Biochemist: The target is an oxidoreductase from Alphaproteobacteria, possibly just one domain: MPTVLAEFTDLPGTQAAVGRSGGHVVVADRPEGAAGGAGLGFNGAQLLALALGACLCNDLRYLAHRRGVAIATLSVRVALQLDGDPVVATSAELTVDCRLADGSPGLALIDEARDSSMVALTLARGIPVTITPRA

The starting design is a nanobody, numbered sequentially along its chain: QVQLQESGGGLVQAGGSLRLSCAASGTISDNDYLGWYRQAPGKQREWVAGILAGGRTAYADFVKGRFTISRDNAKNTVFLQMNSLKPEDTAVYYCNRYDLLKFETDEPWGKGTQVTVSS

Predicted complex (target, then binder):
Amino acid sequence: MPTVLAEFTDLPGTQAAVGRSGGHVVVADRPEGAAGGAGLGFNGAQLLALALGACLCNDLRYLAHRRGVAIATLSVRVALQLDGDPVVATSAELTVDCRLADGSPGLALIDEARDSSMVALTLARGIPVTITPRA
Amino acid sequence: QVQLQESGGGLVQAGGSLRLSCAASGTISDNDYLGWYRQAPGKQREWVAGILAGGRTAYADFVKGRFTISRDNAKNTVFLQMNSLKPEDTAVYYCNRYDLLKFETDEPWGKGTQVTVSS
């Protein structure tokens, strides 16, 4: 049962946060001028949309590898809708353009990925989230 | 570990300009957040400006667009262009690296470069 860890701390001199997971980093911030934000990185909604897109891109690459086919081009657009007080995400739409090396569309890959993409499936069912102050 | 050396300080009249340089001994990685700091006598060291590997920059409020941090990857060098200098900018200026993966600022700090702004 794998656990994925991410950690965040202050980016020195700013109100932005630097996050890490494994050997990779991101910077998180609010838009420049928004309550002290400097626009140095993604906000939370952007990271959620990016997680949806990144997971789908990776799923398509795993599936292509398993099927022995080559993807020539791959692009994914994510539209995440926000509403409410407090603001939450209410829906997401992913649009996929996948072309195989033989010039054909990757429709079978997309169909299989739709049924197995971890972030999309997780959002569709929801998960418990606990926020605890450190003692 | 990358070593950083500051240069370019000097004496300048108020309203003048200086360009500070921070030369790295090795390759600056994508995980390096490079910054300029300053310390006036009897005061704590304070952050002035920072630059991320992708080129995004941030500045302390007290520089109000007078200073510009930049980098030249071909020369492994970070710069601080300081315009419209004021006597209160007088300080030793330091360059340092924050490792984004380790959440650590490098130790020890360099010797810095003195900037003195006369009235």
């Amino acid at each position: 049962m794998p656990t994925v860890l991410a950690e965040f701390t202050d980016l020195p001199g700013t109100q932005a946060a630097v996050g890490r997971s494994g050997g990779h980093v991101v910077v998180a911030d609010r838009p420049e001028g928004a309550a002290g934000g400097a626009g140095l990185g993604f906000n939370g909604a952007q990271l959620l949309a990016l997680a949806l897109g990144a997971c789908l891109c990776n799923d398509l690459r795993y599936l292509a590898h398993r099927r022995g086919v080559a993807i020539a081009t791959l692009s994914v657009r994510v539209a995440l809708q926000l509403d409410g007080d407090p603001v939450v995400a209410t829906s997401a739409e992913l649009t996929v353009d996948c072309r195989l090396a033989d010039g054909s569309p990757g429709l079978a890959l997309i169909d299989e990925a739709r049924d197995s993409s971890m972030v999309a499936l997780t959002l569709a069912r929801g998960i418990p989230v606990t926020i605890t102050p450190r003692a | 570990q990358v070593q950083l050396q500051e240069s370019g300080g000097g004496l300048v009249q108020a309203g003048g300009s200086l360009r500070l340089s921070c030369a790295a001994s090795g390759t600056i990685s994508d995980n390096d957040y490079l910054g300029w700091y300053r310390q006036a006598p009897g005061k704590q060291r304070e952050w002035v400006a920072g630059i991320l590997a992708g080129g995004r920059t941030a500045y302390a409020d007290f520089v109000k667009g007078r200073f510009t941090i930049s980098r030249d990857n071909a020369k492994n060098t970070v710069f601080l262009q300081m315009n419209s200098l004021k006597p209160e900018d007088t300080a030793v200026y330091y360059c340092n690296r924050y490792d984004l993966l380790k959440f650590e600022t490098d130790e020890p700090w360099g010797k810095g470069t003195q900037v003195t702004v006369s009235s």

How does it sit?

Structural biologist: It lies across several target strands and their loops. In CDR1, binder Y33 rests on target L11 and P12 and hydrogen-bonds to the P12 backbone, while framework W47 covers target G13 and T14. CDR2 reaches target L11, V27, G39 and L40, and CDR3 stretches over the strands around target V18, R20 and V25. Every structure and outcome here is computed, with no lab measurement behind it.

Biochemist: Take the binder substitutions R56H, Y98L and L100M. R56 hydrogen-bonds to the target G39 backbone and touches L40, Y98 rests on target P12, and L100 on target V18 and V25. How does predicted binding compare with the parent, our best design so far?

Structural biologist: It is worse, with no reliable pose. Three contacting side chains change together, so none can be singled out.

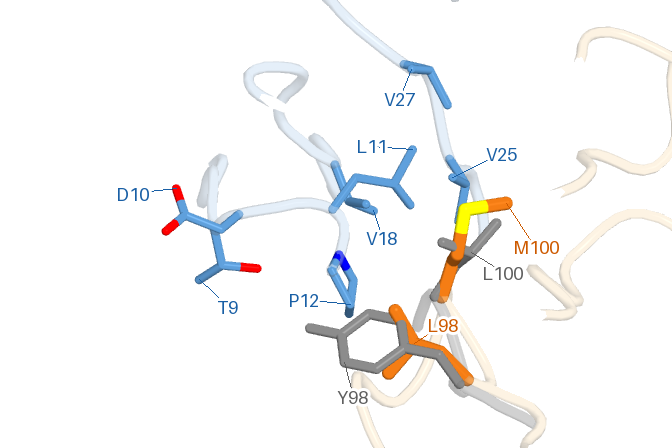
L100M and Y98L near target P12, V18 and V25, with old side chains gray, new ones orange and target residues blue. Dashes in these pictures mark polar contacts in a single prediction; the text goes by what most predictions agree on, which may be fewer bonds.

Biochemist: Now put rings at those same contacts, with R56Y, Y98F and L100F. Is predicted binding up, down or flat?

Structural biologist: Far down, without a dependable pose. Tyrosine may not replace arginine's hydrogen bond, and phenylalanine may crowd the target valines.

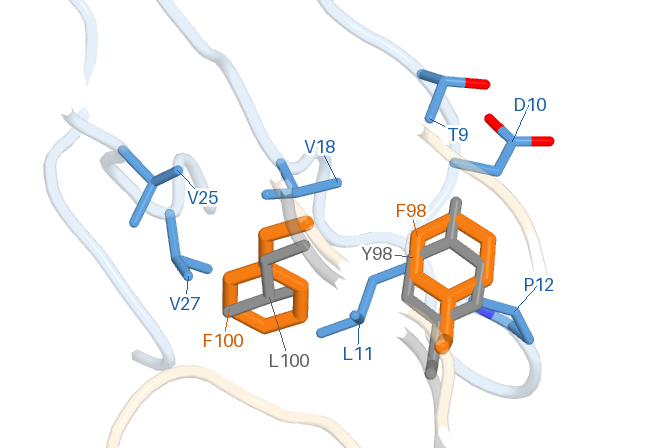
L100F and Y98F near target P12, V18 and V25.

Biochemist: L100P and F103K alter the leucine on those valines and the ring spanning target E7, F8, T9, V18 and R20. Is this a stronger predicted binder?

Structural biologist: No, it is much weaker and cannot be placed reliably. Proline could distort CDR3, and lysine trades a broad face for a positive charge near target R20.

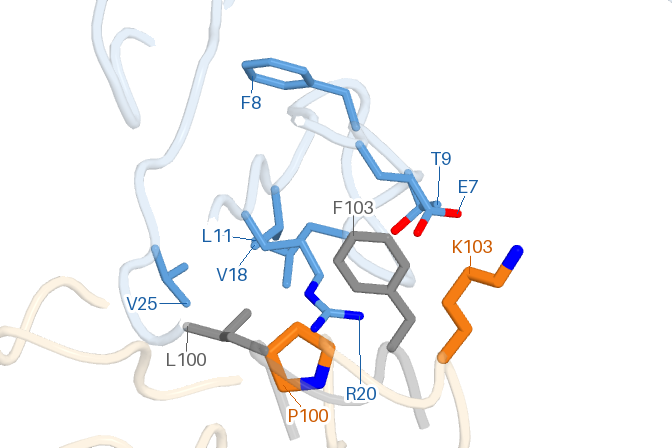
F103K and L100P near target E7, T9, V18, R20 and V25.

Biochemist: Consider T57S, Y98W and T105R. T57 grazes target L40, Y98 lies on target P12, and T105 has no steady contact. Is modelled binding better or not?

Structural biologist: Better, yes, so this mutant becomes the parent. W98 reaches target T9 and V18 as well as P12, while S57 only brushes L40 and R105 brushes P12. The larger indole plausibly fills space between loop and strand, though its effect isn't isolated.

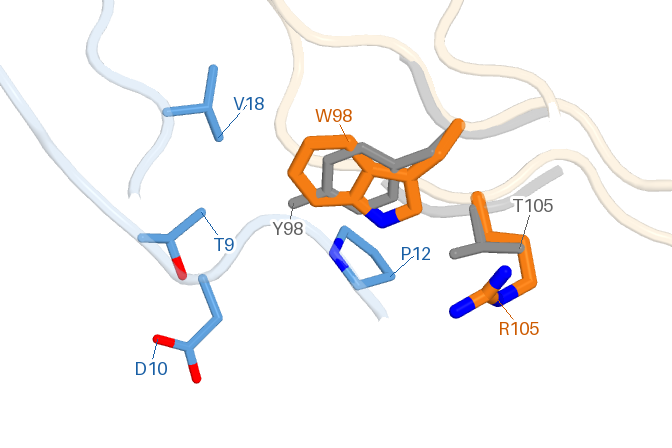
Y98W and T105R near target T9, P12 and V18.

Biochemist: What about N31D, Y33W and L100A? N31 skims target V25, Y33 holds the target L11–P12 loop, and L100 covers both valines. How does the prediction compare?

Structural biologist: It binds worse than the parent. D31 sits against target V25, and W33 keeps the hydrogen bond while adding target T14 and L40. Binder W98 gains L11, but A100 loses V18, L52 loses L11 and F103 loses G19. Shrinking the leucine, or setting a charge against valine, may outweigh the added contacts.

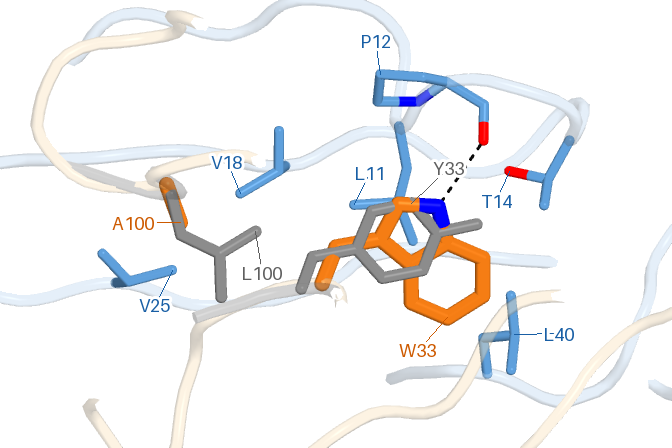
Y33W and L100A near target L11, P12, T14, V18, V25 and L40.

Biochemist: Next come Y33H, R56S and K102S. In this parent Y33 bonds to target P12, R56 leans on target L40, and the K102 backbone bonds to target R20. Which way does computed binding go?

Structural biologist: Sharply down, with no trustworthy pose. The shorter histidine and serine may fall short of P12 and L40.

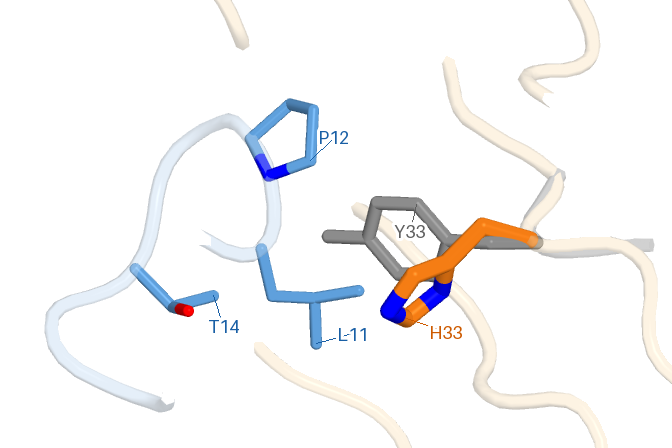
Y33H, overlaid on the parent's pose, near target L11, P12 and T14.

Biochemist: Y33N and L52G change the tyrosine on P12 and the leucine lying on target L11, V27 and L40. Is the mutant predicted to be stronger?

Structural biologist: No, far weaker, and its placement is uncertain. Both substitutions remove nonpolar surface, probably leaving target L11 poorly covered.

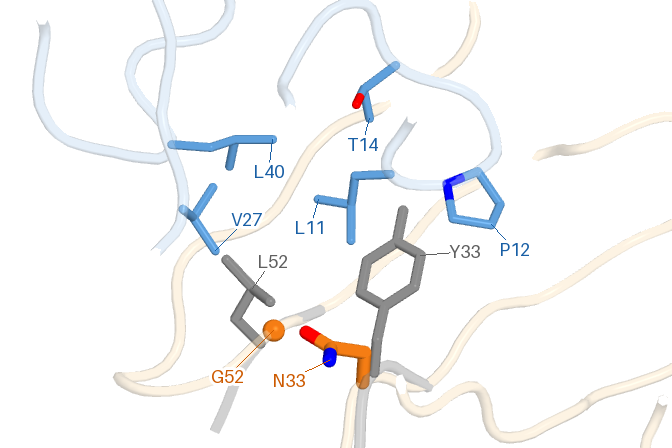
Y33N and L52G, overlaid on the parent's pose, near target L11, P12, V27 and L40.

Biochemist: Take N31H, Y33F and S57T. N31 and S57 lightly touch target V25 and L40, respectively, and Y33 bonds to P12. Does predicted binding improve?

Structural biologist: No, it is much worse, without a settled pose. Phenylalanine lacks the hydroxyl for that hydrogen bond, a plausible cause, though the other substitutions may contribute.

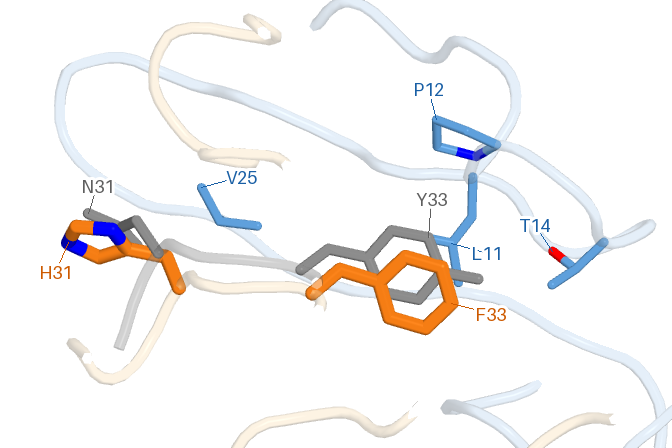
Y33F and N31H near target L11, P12 and V25.

Biochemist: With A58M, L100V and F103I, we change the alanine against target L40, the leucine on the valines and the ring across the strands. How does modelled binding compare?

Structural biologist: It is far worse, and no convincing pose emerges. All three remain hydrophobic, so shape probably matters: methionine may crowd L40, while valine and isoleucine reach less far than their predecessors.

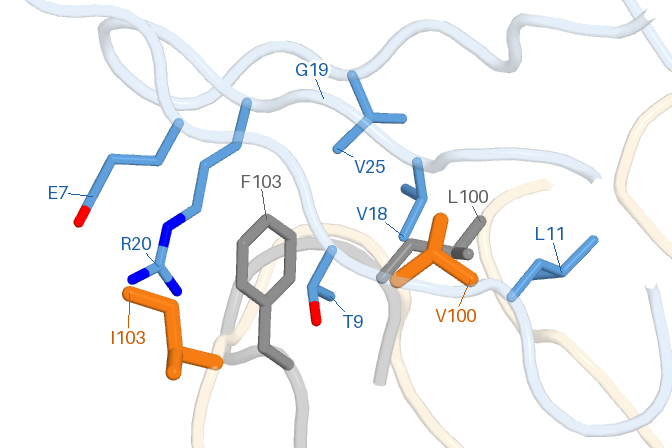
F103I and L100V, overlaid on the parent's pose, near target T9, V18, R20 and V25.

Biochemist: Y33E and R105K replace the tyrosine bonded to target P12 and the arginine brushing it. Up, down or flat in the prediction?

Structural biologist: Down a long way, with no reliable placement. I suspect glutamate, which normally cannot donate a hydrogen bond to a backbone carbonyl and puts charge beside nonpolar residues.

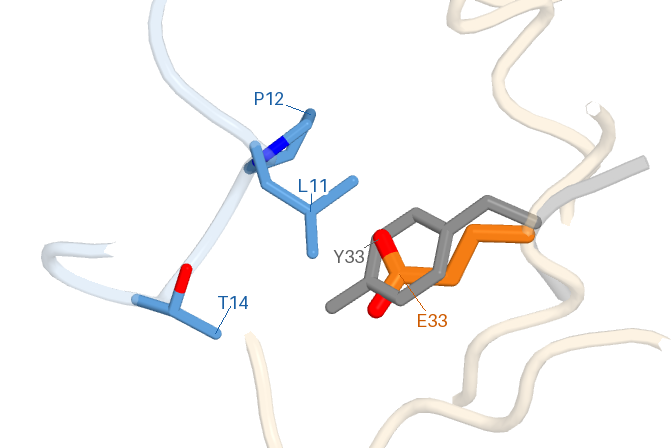
Y33E, overlaid on the parent's pose, near target L11, P12 and T14.

Biochemist: What of N31L and F103W? N31 skims target V25, and F103 covers target E7 to T9 and V18 to R20. Is this expected to bind more strongly?

Structural biologist: Yes, and it becomes the parent. L31 nestles against V25, and W103 keeps the old ring's partners except G19. Binder L101 now also leans on R20, although K102 loses its backbone bond there. Leucine suits a valine neighbor and indole offers a broader face, so either could explain the gain.

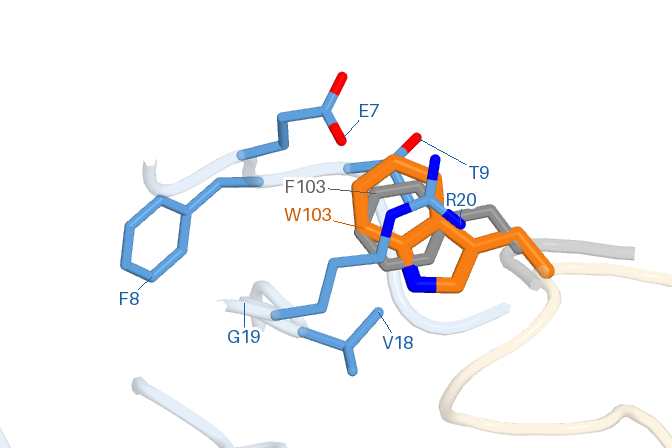
F103W near target E7, F8, T9, V18 and R20.

Biochemist: Now take A58Y, L100Y and K102R. A58 touches target L40, L100 covers the valines, and K102 now only grazes target R20. Is computed binding better or not?

Structural biologist: It is far worse, with no dependable pose. The tyrosines may be too bulky for positions that alanine and leucine already fill.

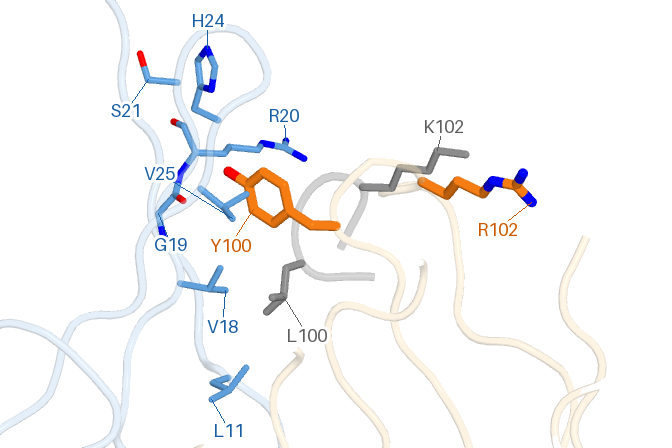
L100Y and K102R, overlaid on the parent's pose, near target V18, R20 and V25.

Biochemist: Pair A53P with K102R. A53, in CDR2, has no steady target contact, and K102 grazes R20. How does that compare in predicted binding?

Structural biologist: It is far worse than the parent and cannot be positioned reliably. Such sparse contacts don't explain the drop.

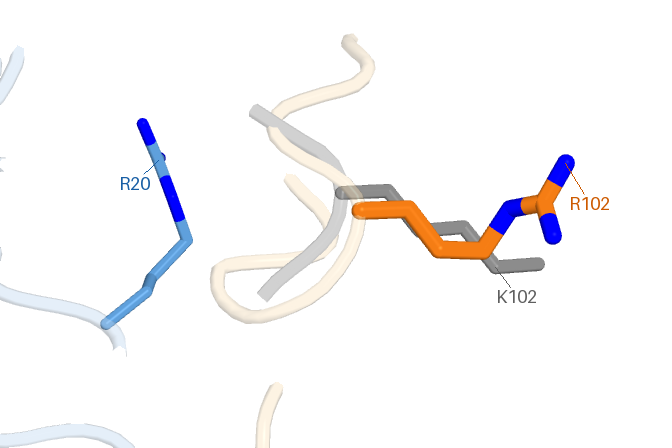
K102R beside target R20.

Biochemist: Suppose A53P and K102R come with I28L, at a CDR1 position that also lacks steady contact. Where does modelled binding go?

Structural biologist: Up, and all three enter the parent. L28 and P53 make no steady contact, and R102 only brushes target R20. I28L alone separates this mutant from the previous one, so it makes the difference in this background. The contacts don't show why; an indirect effect on loop shape is only a guess.

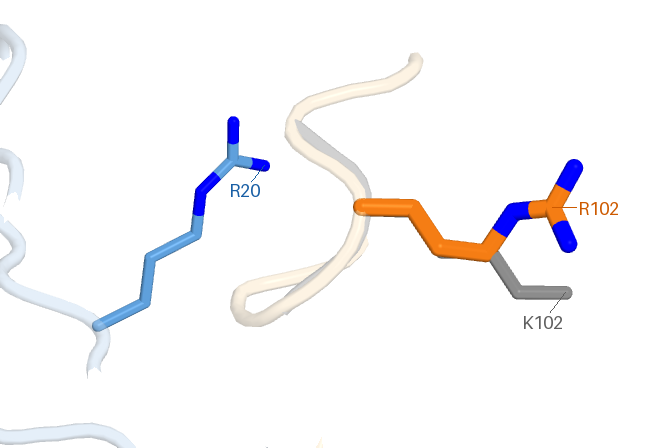
K102R beside target R20.

Biochemist: Consider Y33I and L101G. Y33 holds the P12 loop, while L101 lies on target R20, G23 and V25 and bonds to R20 through its backbone. Is this a stronger predicted binder?

Structural biologist: No, it is much weaker, and the pose shifts. I33 lands on target V18, and G101 just grazes T9. Binder W47, L52 and A58 lose target T14, L11 and L40, respectively. Removing two anchors probably lets the nanobody slide.

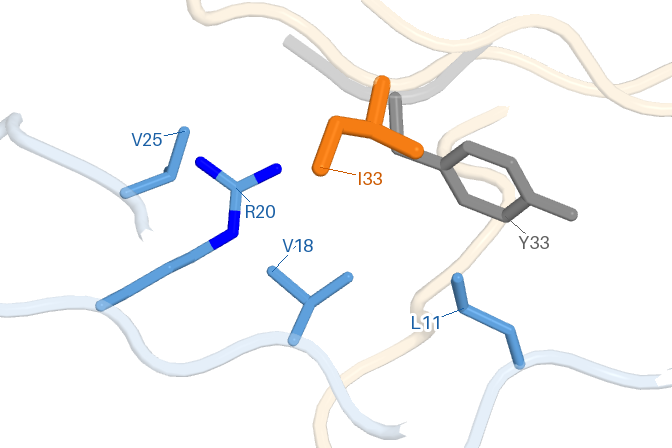
Y33I, with the parent overlaid on the new pose, near target L11, V18, R20 and V25.

Biochemist: Which design comes out best overall?

Structural biologist: The one carrying I28L, N31L, A53P, T57S, Y98W, K102R, F103W and T105R. It is predicted to bind far better than the start, with a confidently modelled interface: QVQLQESGGGLVQAGGSLRLSCAASGTLSDLDYLGWYRQAPGKQREWVAGILPGGRSAYADFVKGRFTISRDNAKNTVFLQMNSLKPEDTAVYYCNRWDLLRWERDEPWGKGTQVTVSS

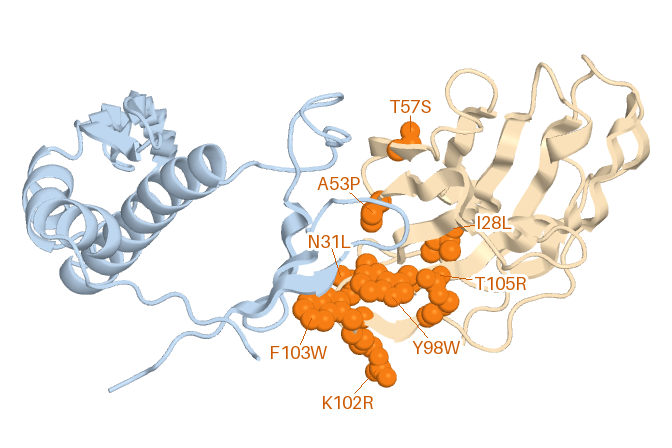
The final complex, with target pale blue, binder pale orange and side chains differing from the start as orange spheres.

Biochemist: So what does this target want from a binder?

Structural biologist: The predictions favor broad nonpolar coverage secured by a few backbone-directed hydrogen bonds. That means tryptophan at binder 98 over target T9, L11, P12 and V18, and at 103 across E7 to T9, V18 and R20. Leucines at 31, 100 and 101 surround target V25, with the 101 backbone bonding to R20. Binder Y33 supplies a ring and a hydrogen bond at P12, beside W47 on G13 and T14. Around target L40, the favored set is leucine at 52, a small residue at 58 and arginine at 56, which reaches the G39 backbone.

The predictions discourage replacing Y33, R56 or L100, cutting 52 or 101 to glycine, enlarging 58, or losing the ring at 103. Because the substitutions came in groups, these preferences are inferences, and positions with little or no contact can still change the predicted outcome.